Biochemist: An arginine stands out beside a hydrophobic stretch of strand on our target, an acyl-CoA thioesterase from Microbacteriaceae.

The target sequence is: MTRTQSNSTQSPGTQSTGTQKARTPESEPAASNRSMMQHDRASAALGMVVLRDDPGHAVVSMLVRDDMTNGFQITHGGLVFALADTAFAIACNEDASVTVAAGADITFLAPTHAGQTLTATAVRRVRSGRTGLYDVSVVDDNGVAIAEFRGRSFSTNRAHPARA

The starting minibinder is: MIKQEIVSDDEEVKKLFLPRKKALERFFDENPDSRGGKEVVTANGDRYLVEVKDGKIVITKLN

Here is the predicted structure of the unmutated complex.
Amino acid sequence: MTRTQSNSTQSPGTQSTGTQKARTPESEPAASNRSMMQHDRASAALGMVVLRDDPGHAVVSMLVRDDMTNGFQITHGGLVFALADTAFAIACNEDASVTVAAGADITFLAPTHAGQTLTATAVRRVRSGRTGLYDVSVVDDNGVAIAEFRGRSFSTNRAHPARA
Amino acid sequence: MIKQEIVSDDEEVKKLFLPRKKALERFFDENPDSRGGKEVVTANGDRYLVEVKDGKIVITKLN
């Protein structure tokens, strides 16, 4: 079995011969899923701010702008979906494999309006092989339930693309 | 009932995070292990350290 026999013999010239994380991880893991964020022009255009981007646990906020409302001055449901979907995408991309939505369901529970900040919290329910199930709760400034979302993920064989 | 003042030395940082004050308060209530500092990233790639110090939410732009 040769899967994880990486010896620390590759450590060049230092005293810490691989017994610890002497090679500081590049800063990319702290920002995790950075290539996803670099490619996600929709989230950038919508002003989303990621508060947590850990594997299986993401928290994303979005200020509802005047240009995000429908003809009834209520936040477009598609944009609430986009917020929940972004949190889901971050949470389910837990490693180097591109993981995509295989399906999603949302239930809208209350309207929101311009000036409110919405927060989506995505958590892993279960992951088995290439399939995962994640729940996302969207709340307003006061913790009022705005939407519930369930996403089903599928992990592909493609690595996350590097972007220049 | 956490009432946290947002503190930053940058007015543009305050403008970004002030509308999120209650969301941040809730976040730190639900994630107390993050109160010592959490790197927060915007979709356009700016990075901020958000932490709770002396009963206040302190935000520092990391560039």

How do they meet?

Structural biologist: That arginine is target Arg52, which hydrogen-bonds to binder Asn31 and Ser34. Nearby, the binder covers target Val49 and Leu51, while its Val41 and Ala43 pair backbone to backbone with target Val50 and Met48. All the structures, and the outcomes judged from their interfaces, are computed rather than measured.

Biochemist: Call the best binder so far the template. What if its loop residues change, Arg20 to Tyr and Ala43 to Gln?

Structural biologist: Predicted affinity is about the same, so the template stays. Tyr20 gains packing against target Met62 and Leu63, but the binder shifts and loses its backbone bonds to target Met48 and Val50. Gains and losses may cancel.

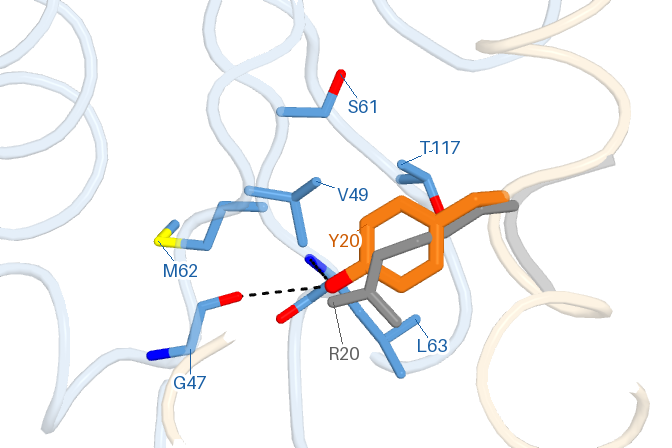
Binder Arg20 to Tyr near target Val49, Ser61 and Leu63, with the old side chain gray, the new one orange and target residues blue. Here and below, any dashes link polar atoms that lie close in one sampled model; the discussion ignores those that don't recur across predictions.

Biochemist: And Phe17 to Tyr and Ser34 to Asn in the helices, with Glu39 to Arg in the first strand?

Structural biologist: The calculation disfavors that mutant. Ser34 hydrogen-bonds to target Arg52 in the template, but the mutant has no reliable placement, so I cannot say which change hurts.

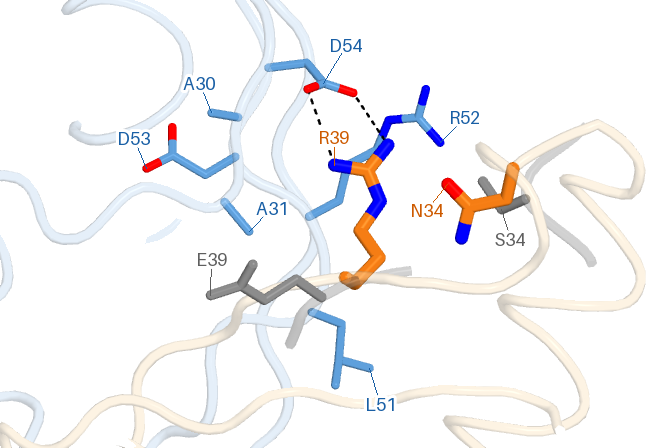
Binder Glu39 to Arg and Ser34 to Asn near target Leu51, Arg52 and Asp53.

Biochemist: What about Phe17 to Asp alone?

Structural biologist: It is predicted to improve binding and becomes the template. Either side chain only grazes target Val49. The binder shifts, moving its Pro19 from target Leu63 and Thr117 onto Val49, Leu51 and Ser61, so the benefit may be indirect.

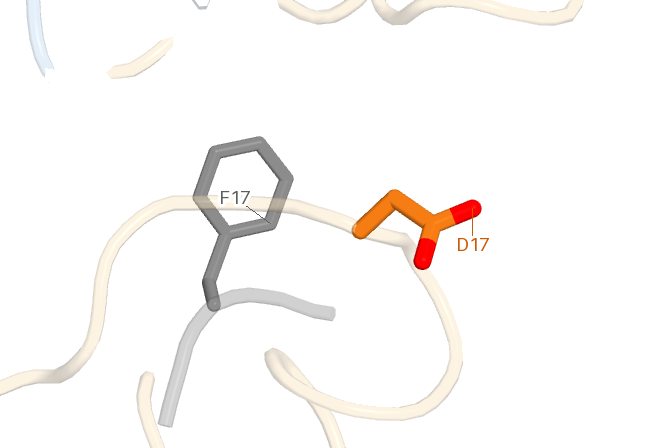
Binder Phe17 to Asp, with the old binder laid onto the new pose.

Biochemist: How about Arg20 to Tyr with the strand changes Val40 to Thr and Val52 to Leu?

Structural biologist: Predicted affinity is far lower, and the docking is uncertain. Binder Val40 rests against target Val49 in the template, a hydrophobic contact that polar threonine may suit poorly, though the other changes could contribute.

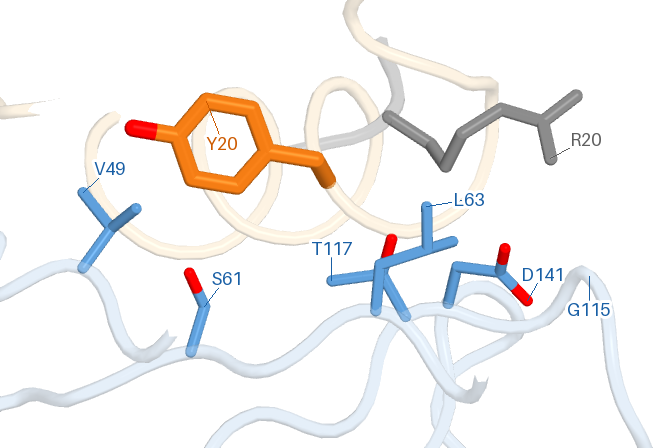
Binder Arg20 to Tyr near target Leu63, Gly115 and Thr117.

Biochemist: Take Lys22 to Arg in the second helix, plus Asn44 to Ser in a loop.

Structural biologist: That pair is strongly disfavored by the calculation, and no dependable complex emerges. In the template, Lys22 lies against target Asp141 while Asn44 has no steady partner. Arginine keeps the charge, but its broader tip may fit badly.

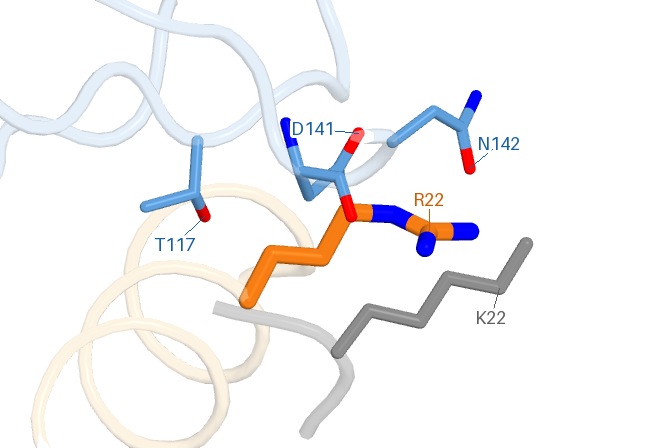
Binder Lys22 to Arg near target Asp141 and Asn142.

Biochemist: What does Lys38 to Tyr do in the first strand?

Structural biologist: It is predicted to impair binding severely. Lys38 touches target Leu51 and forms a salt bridge with target Asp53. Tyrosine cannot supply that charge, a plausible cause, although the mutant's own pose is unresolved.

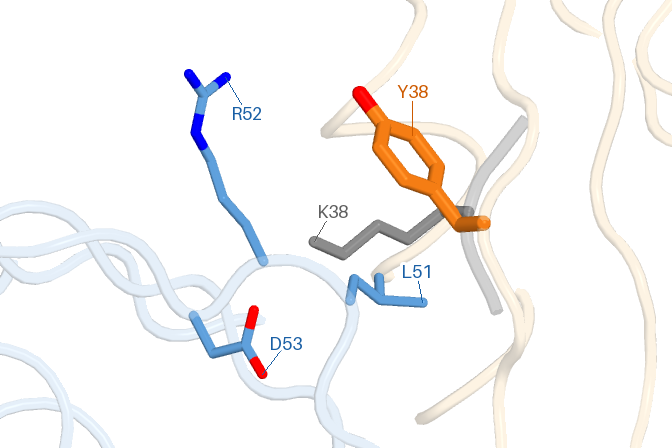
Binder Lys38 to Tyr near target Leu51, Arg52 and Asp53.

Biochemist: Suppose we combine Asp17 to Phe, Arg20 to His and, in the first strand, Val41 to Ser.

Structural biologist: Predicted affinity is higher, and all three carry forward. The restored Phe17 meets target Val49. Where Arg20 lay against target Leu63 and Thr117, the compact His20 ring sits against Val49, Ser61 and Met62, hydrogen-bonding to Ser61. Ser41 recovers the backbone bond to target Val50. As the binder resettles, its Pro19 returns to target Leu63 and Thr117, and its Arg26 reaches target Thr119. No single change can take the credit.

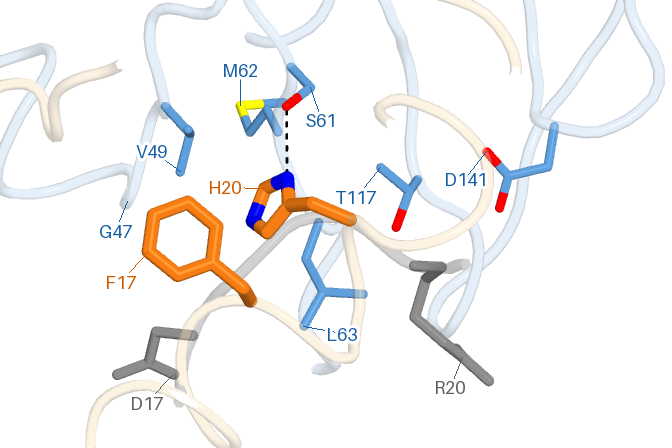
Binder Arg20 to His and Asp17 to Phe near target Val49, Ser61 and Met62.

Biochemist: And Arg26 to Glu in the second helix, with Ser41 to Lys?

Structural biologist: Together they are predicted to diminish binding sharply. Lys41 keeps the backbone bond and adds a salt bridge to target Asp53, but Glu26 loses arginine's hydrogen bonds to target Thr119 and the Asp141 backbone. Putting an acid near that aspartate probably adds to the cost.

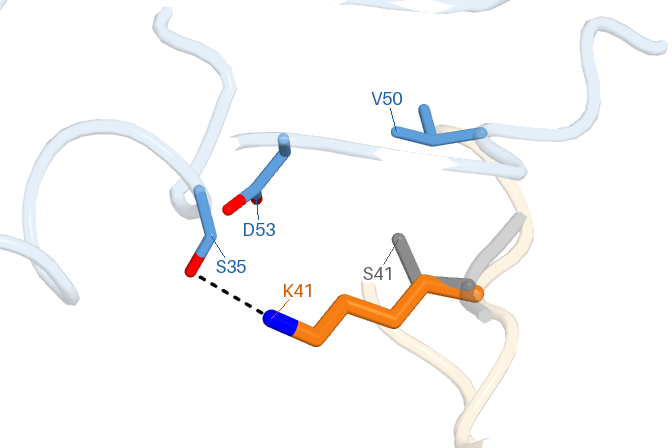
Binder Ser41 to Lys near target Val50 and Asp53.

Biochemist: What about Thr42 to Leu, along the first strand?

Structural biologist: Predicted affinity is lower. Leucine presses against target Val49, which threonine only brushes, so the contacts do not explain the decline.

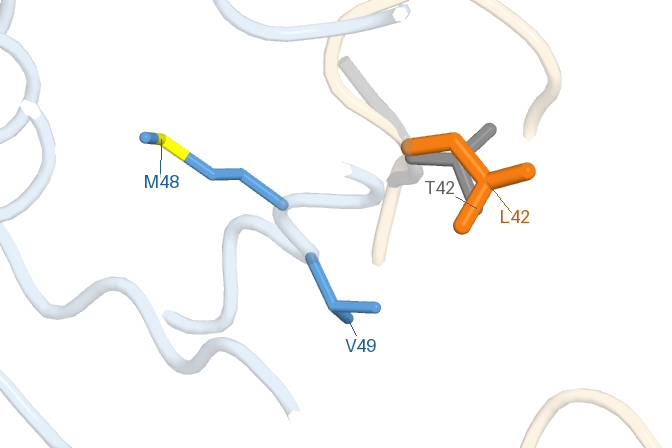
Binder Thr42 to Leu near target Met48 and Val49.

Biochemist: And Arg47 to His in the second strand?

Structural biologist: Predicted binding is essentially unchanged, and the template keeps arginine. A salt bridge with target Glu28 gives way to packing against target Ser32, apparently an even trade.

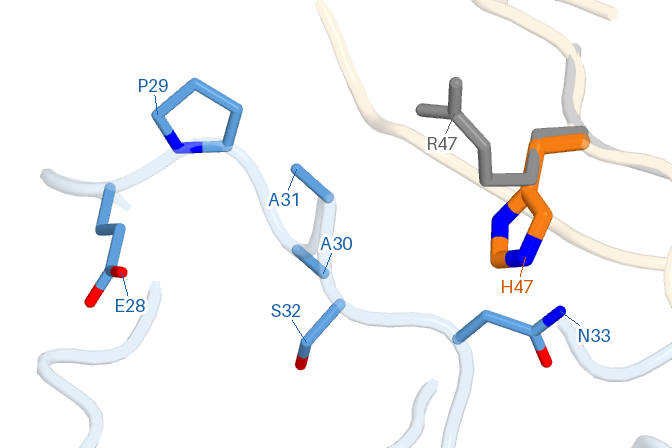
Binder Arg47 to His near target Glu28 and Ser32.

Biochemist: How do Phe17 to Lys, Lys22 to Arg and Arg47 to Ala fare together?

Structural biologist: The calculation strongly disfavors them and finds no trustworthy pose. The original residues contact target Val49, Asp141 and Glu28, respectively. Arg22 again accompanies a large drop, which is suggestive, but the changes also remove a hydrophobic ring and a salt-bridging charge.

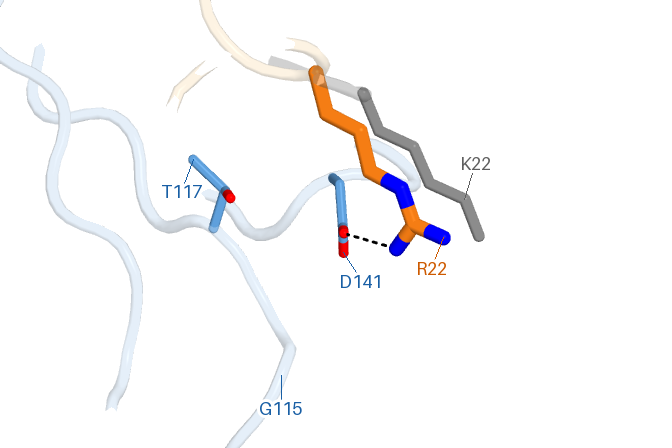
Binder Lys22 to Arg near target Thr117 and Asp141.

Biochemist: What happens with Phe27 to Trp in the second helix?

Structural biologist: Predicted affinity is much lower. Either ring lies against target Arg52, but with tryptophan, binder Asn31 loses its hydrogen bond to that arginine and binder Arg26 loses target Thr119. The extra bulk seems to disturb its neighbors, despite a new bond from binder Lys38 to the target Leu51 backbone.

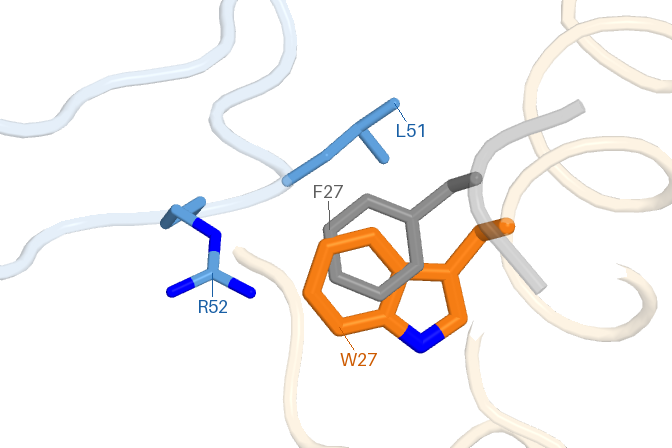
Binder Phe27 to Trp near target Leu51 and Arg52.

Biochemist: And Phe27 to Leu with Asn44 to Ser?

Structural biologist: This mutant is predicted to boost binding and becomes the template. Leu27 gives up packing against target Arg52 and just skims Leu51, while Ser44, like asparagine, only grazes target Met37, Gln38 and Ala44. Less bulk at 27 may help, consistent with the tryptophan result, but neither change is isolated.

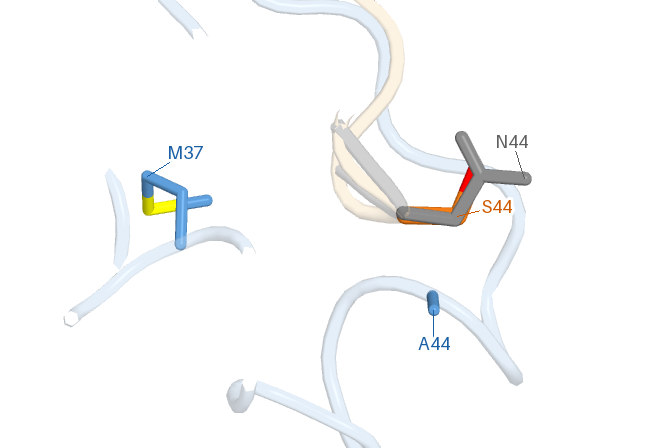
Binder Asn44 to Ser near target Met37 and Ala44.

Biochemist: In the loops, what about Pro19 to His and Ala43 to Asn?

Structural biologist: They are predicted to impair binding. His19 preserves proline's contacts with target Leu63 and Thr117. Asn43 gains a hydrogen bond to target Ser43 but loses alanine's packing and backbone bond with target Met48, making it the likelier cause.

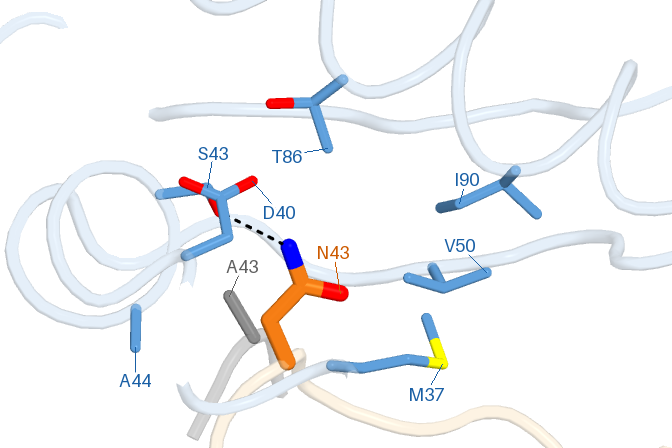
Binder Ala43 to Asn near target Ser43 and Ala44.

Biochemist: Consider Ser34 to Phe in the third helix, with Glu51 to Lys in the second strand.

Structural biologist: The pair is favored by the calculation and joins the template. Ser34 has no steady partner by now, whereas Phe34 lies against target Arg52, and aromatic rings suit arginine's flat, charged tip. Binder position 51 makes no lasting contact either way, though its charge reversal could matter.

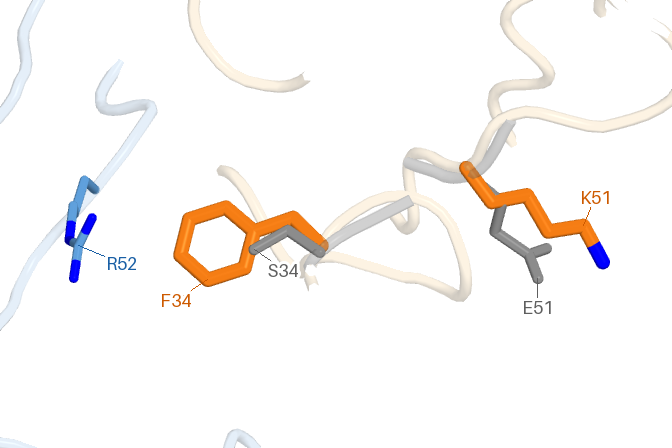
Binder Ser34 to Phe and Glu51 to Lys, shown with target Arg52.

Biochemist: What of Glu39 to Trp and Arg47 to Glu, both in strands?

Structural biologist: Predicted affinity is far lower, with no convincing placement. In the template, target Arg34 forms a salt bridge with binder Glu39 and sits near the like-charged binder Arg47. Losing the bridge may outweigh any relief of repulsion.

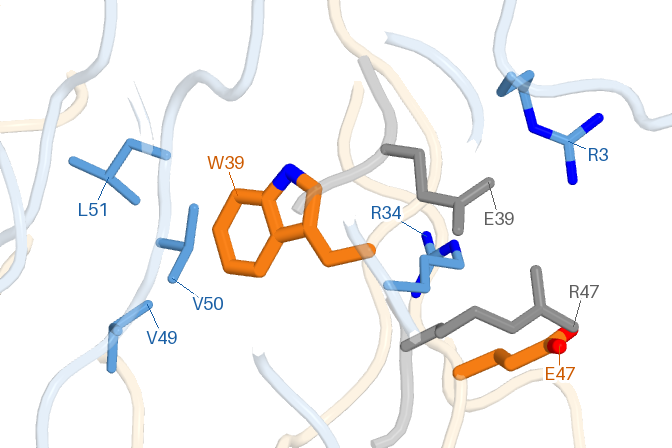
Binder Glu39 to Trp and Arg47 to Glu near target Arg34 and Val50.

Biochemist: And Lys38 to Arg with Ala43 to Asn?

Structural biologist: That mutant is predicted to diminish binding. Lys38 now makes only glancing contact, while Arg38 bridges to target Asp54 but approaches the positive target Arg52. Asn43 again trades the backbone bond with target Met48 for a bond to target Ser43, which strengthens the suspicion against it.

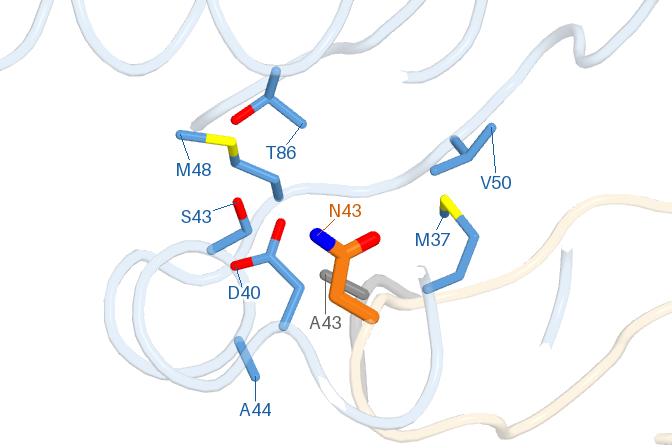
Binder Ala43 to Asn near target Ser43, Ala44 and Met48.

Biochemist: How about Leu24 to Trp and Arg26 to Lys in the second helix, plus Leu62 to Tyr near the tail?

Structural biologist: They are heavily disfavored by the calculation. Trp24 makes fuller contact with target Leu51, but Lys26 loses target Thr119, and Tyr62 has no steady partner. The binder shifts and loses its backbone bonds to target Val50 and Met48, perhaps displaced by the large ring.

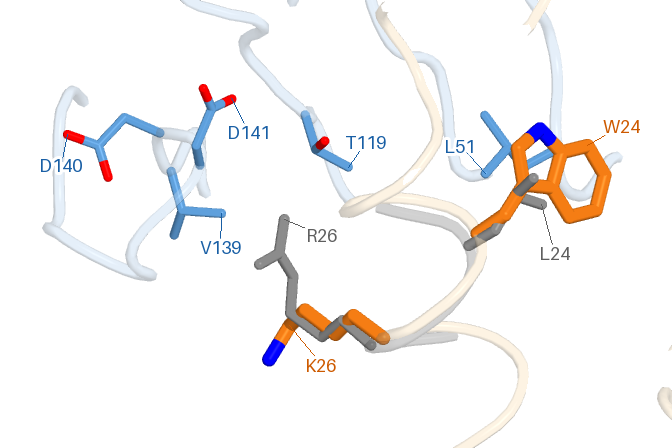
Binder Arg26 to Lys and Leu24 to Trp near target Leu51 and Thr119.

Biochemist: Which design comes out best overall?

Structural biologist: The one carrying Arg20 to His, Phe27 to Leu, Ser34 to Phe, Val41 to Ser, Asn44 to Ser and Glu51 to Lys. Its predicted affinity is far higher than the starting design's, and its interface is modelled with confidence.

Its sequence is: MIKQEIVSDDEEVKKLFLPHKKALERLFDENPDFRGGKEVSTASGDRYLVKVKDGKIVITKLN

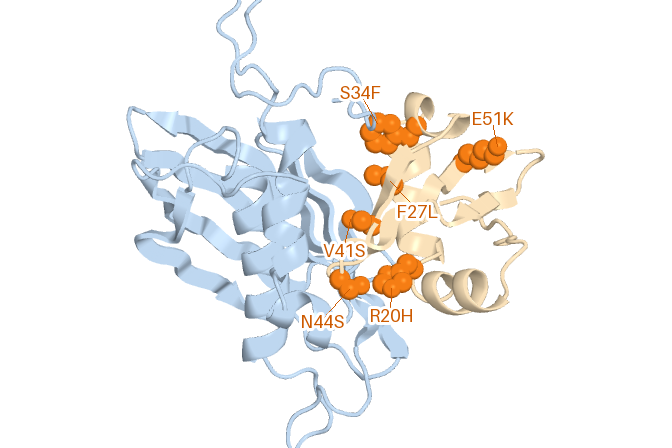
The final complex, with the target pale blue, the binder pale orange and side chains that differ from the start as orange spheres.

Biochemist: So what does this target want from a binder?

Structural biologist: The predictions favor backbone pairing with target Val50 and Met48, supplied by the small binder residues Ser41 and Ala43, with hydrophobic binder Val40 covering target Leu51. They also favor designs with binder Pro19 against target Leu63, a compact hydrogen-bonding ring at binder 20 beside target Ser61, and an aromatic at binder 34 joining Asn31 at target Arg52. Around these, binder Lys22, Arg26 and Glu39 meet target Asp141, Thr119 and Arg34, respectively.

In the binder, single changes argue against tryptophan at 27, tyrosine at 38 and leucine at 42. Combined changes cast doubt on arginine at 22, asparagine at 43 and replacing Arg26 or Glu39. Added contact is generally not favored when it costs the existing hydrogen bonds.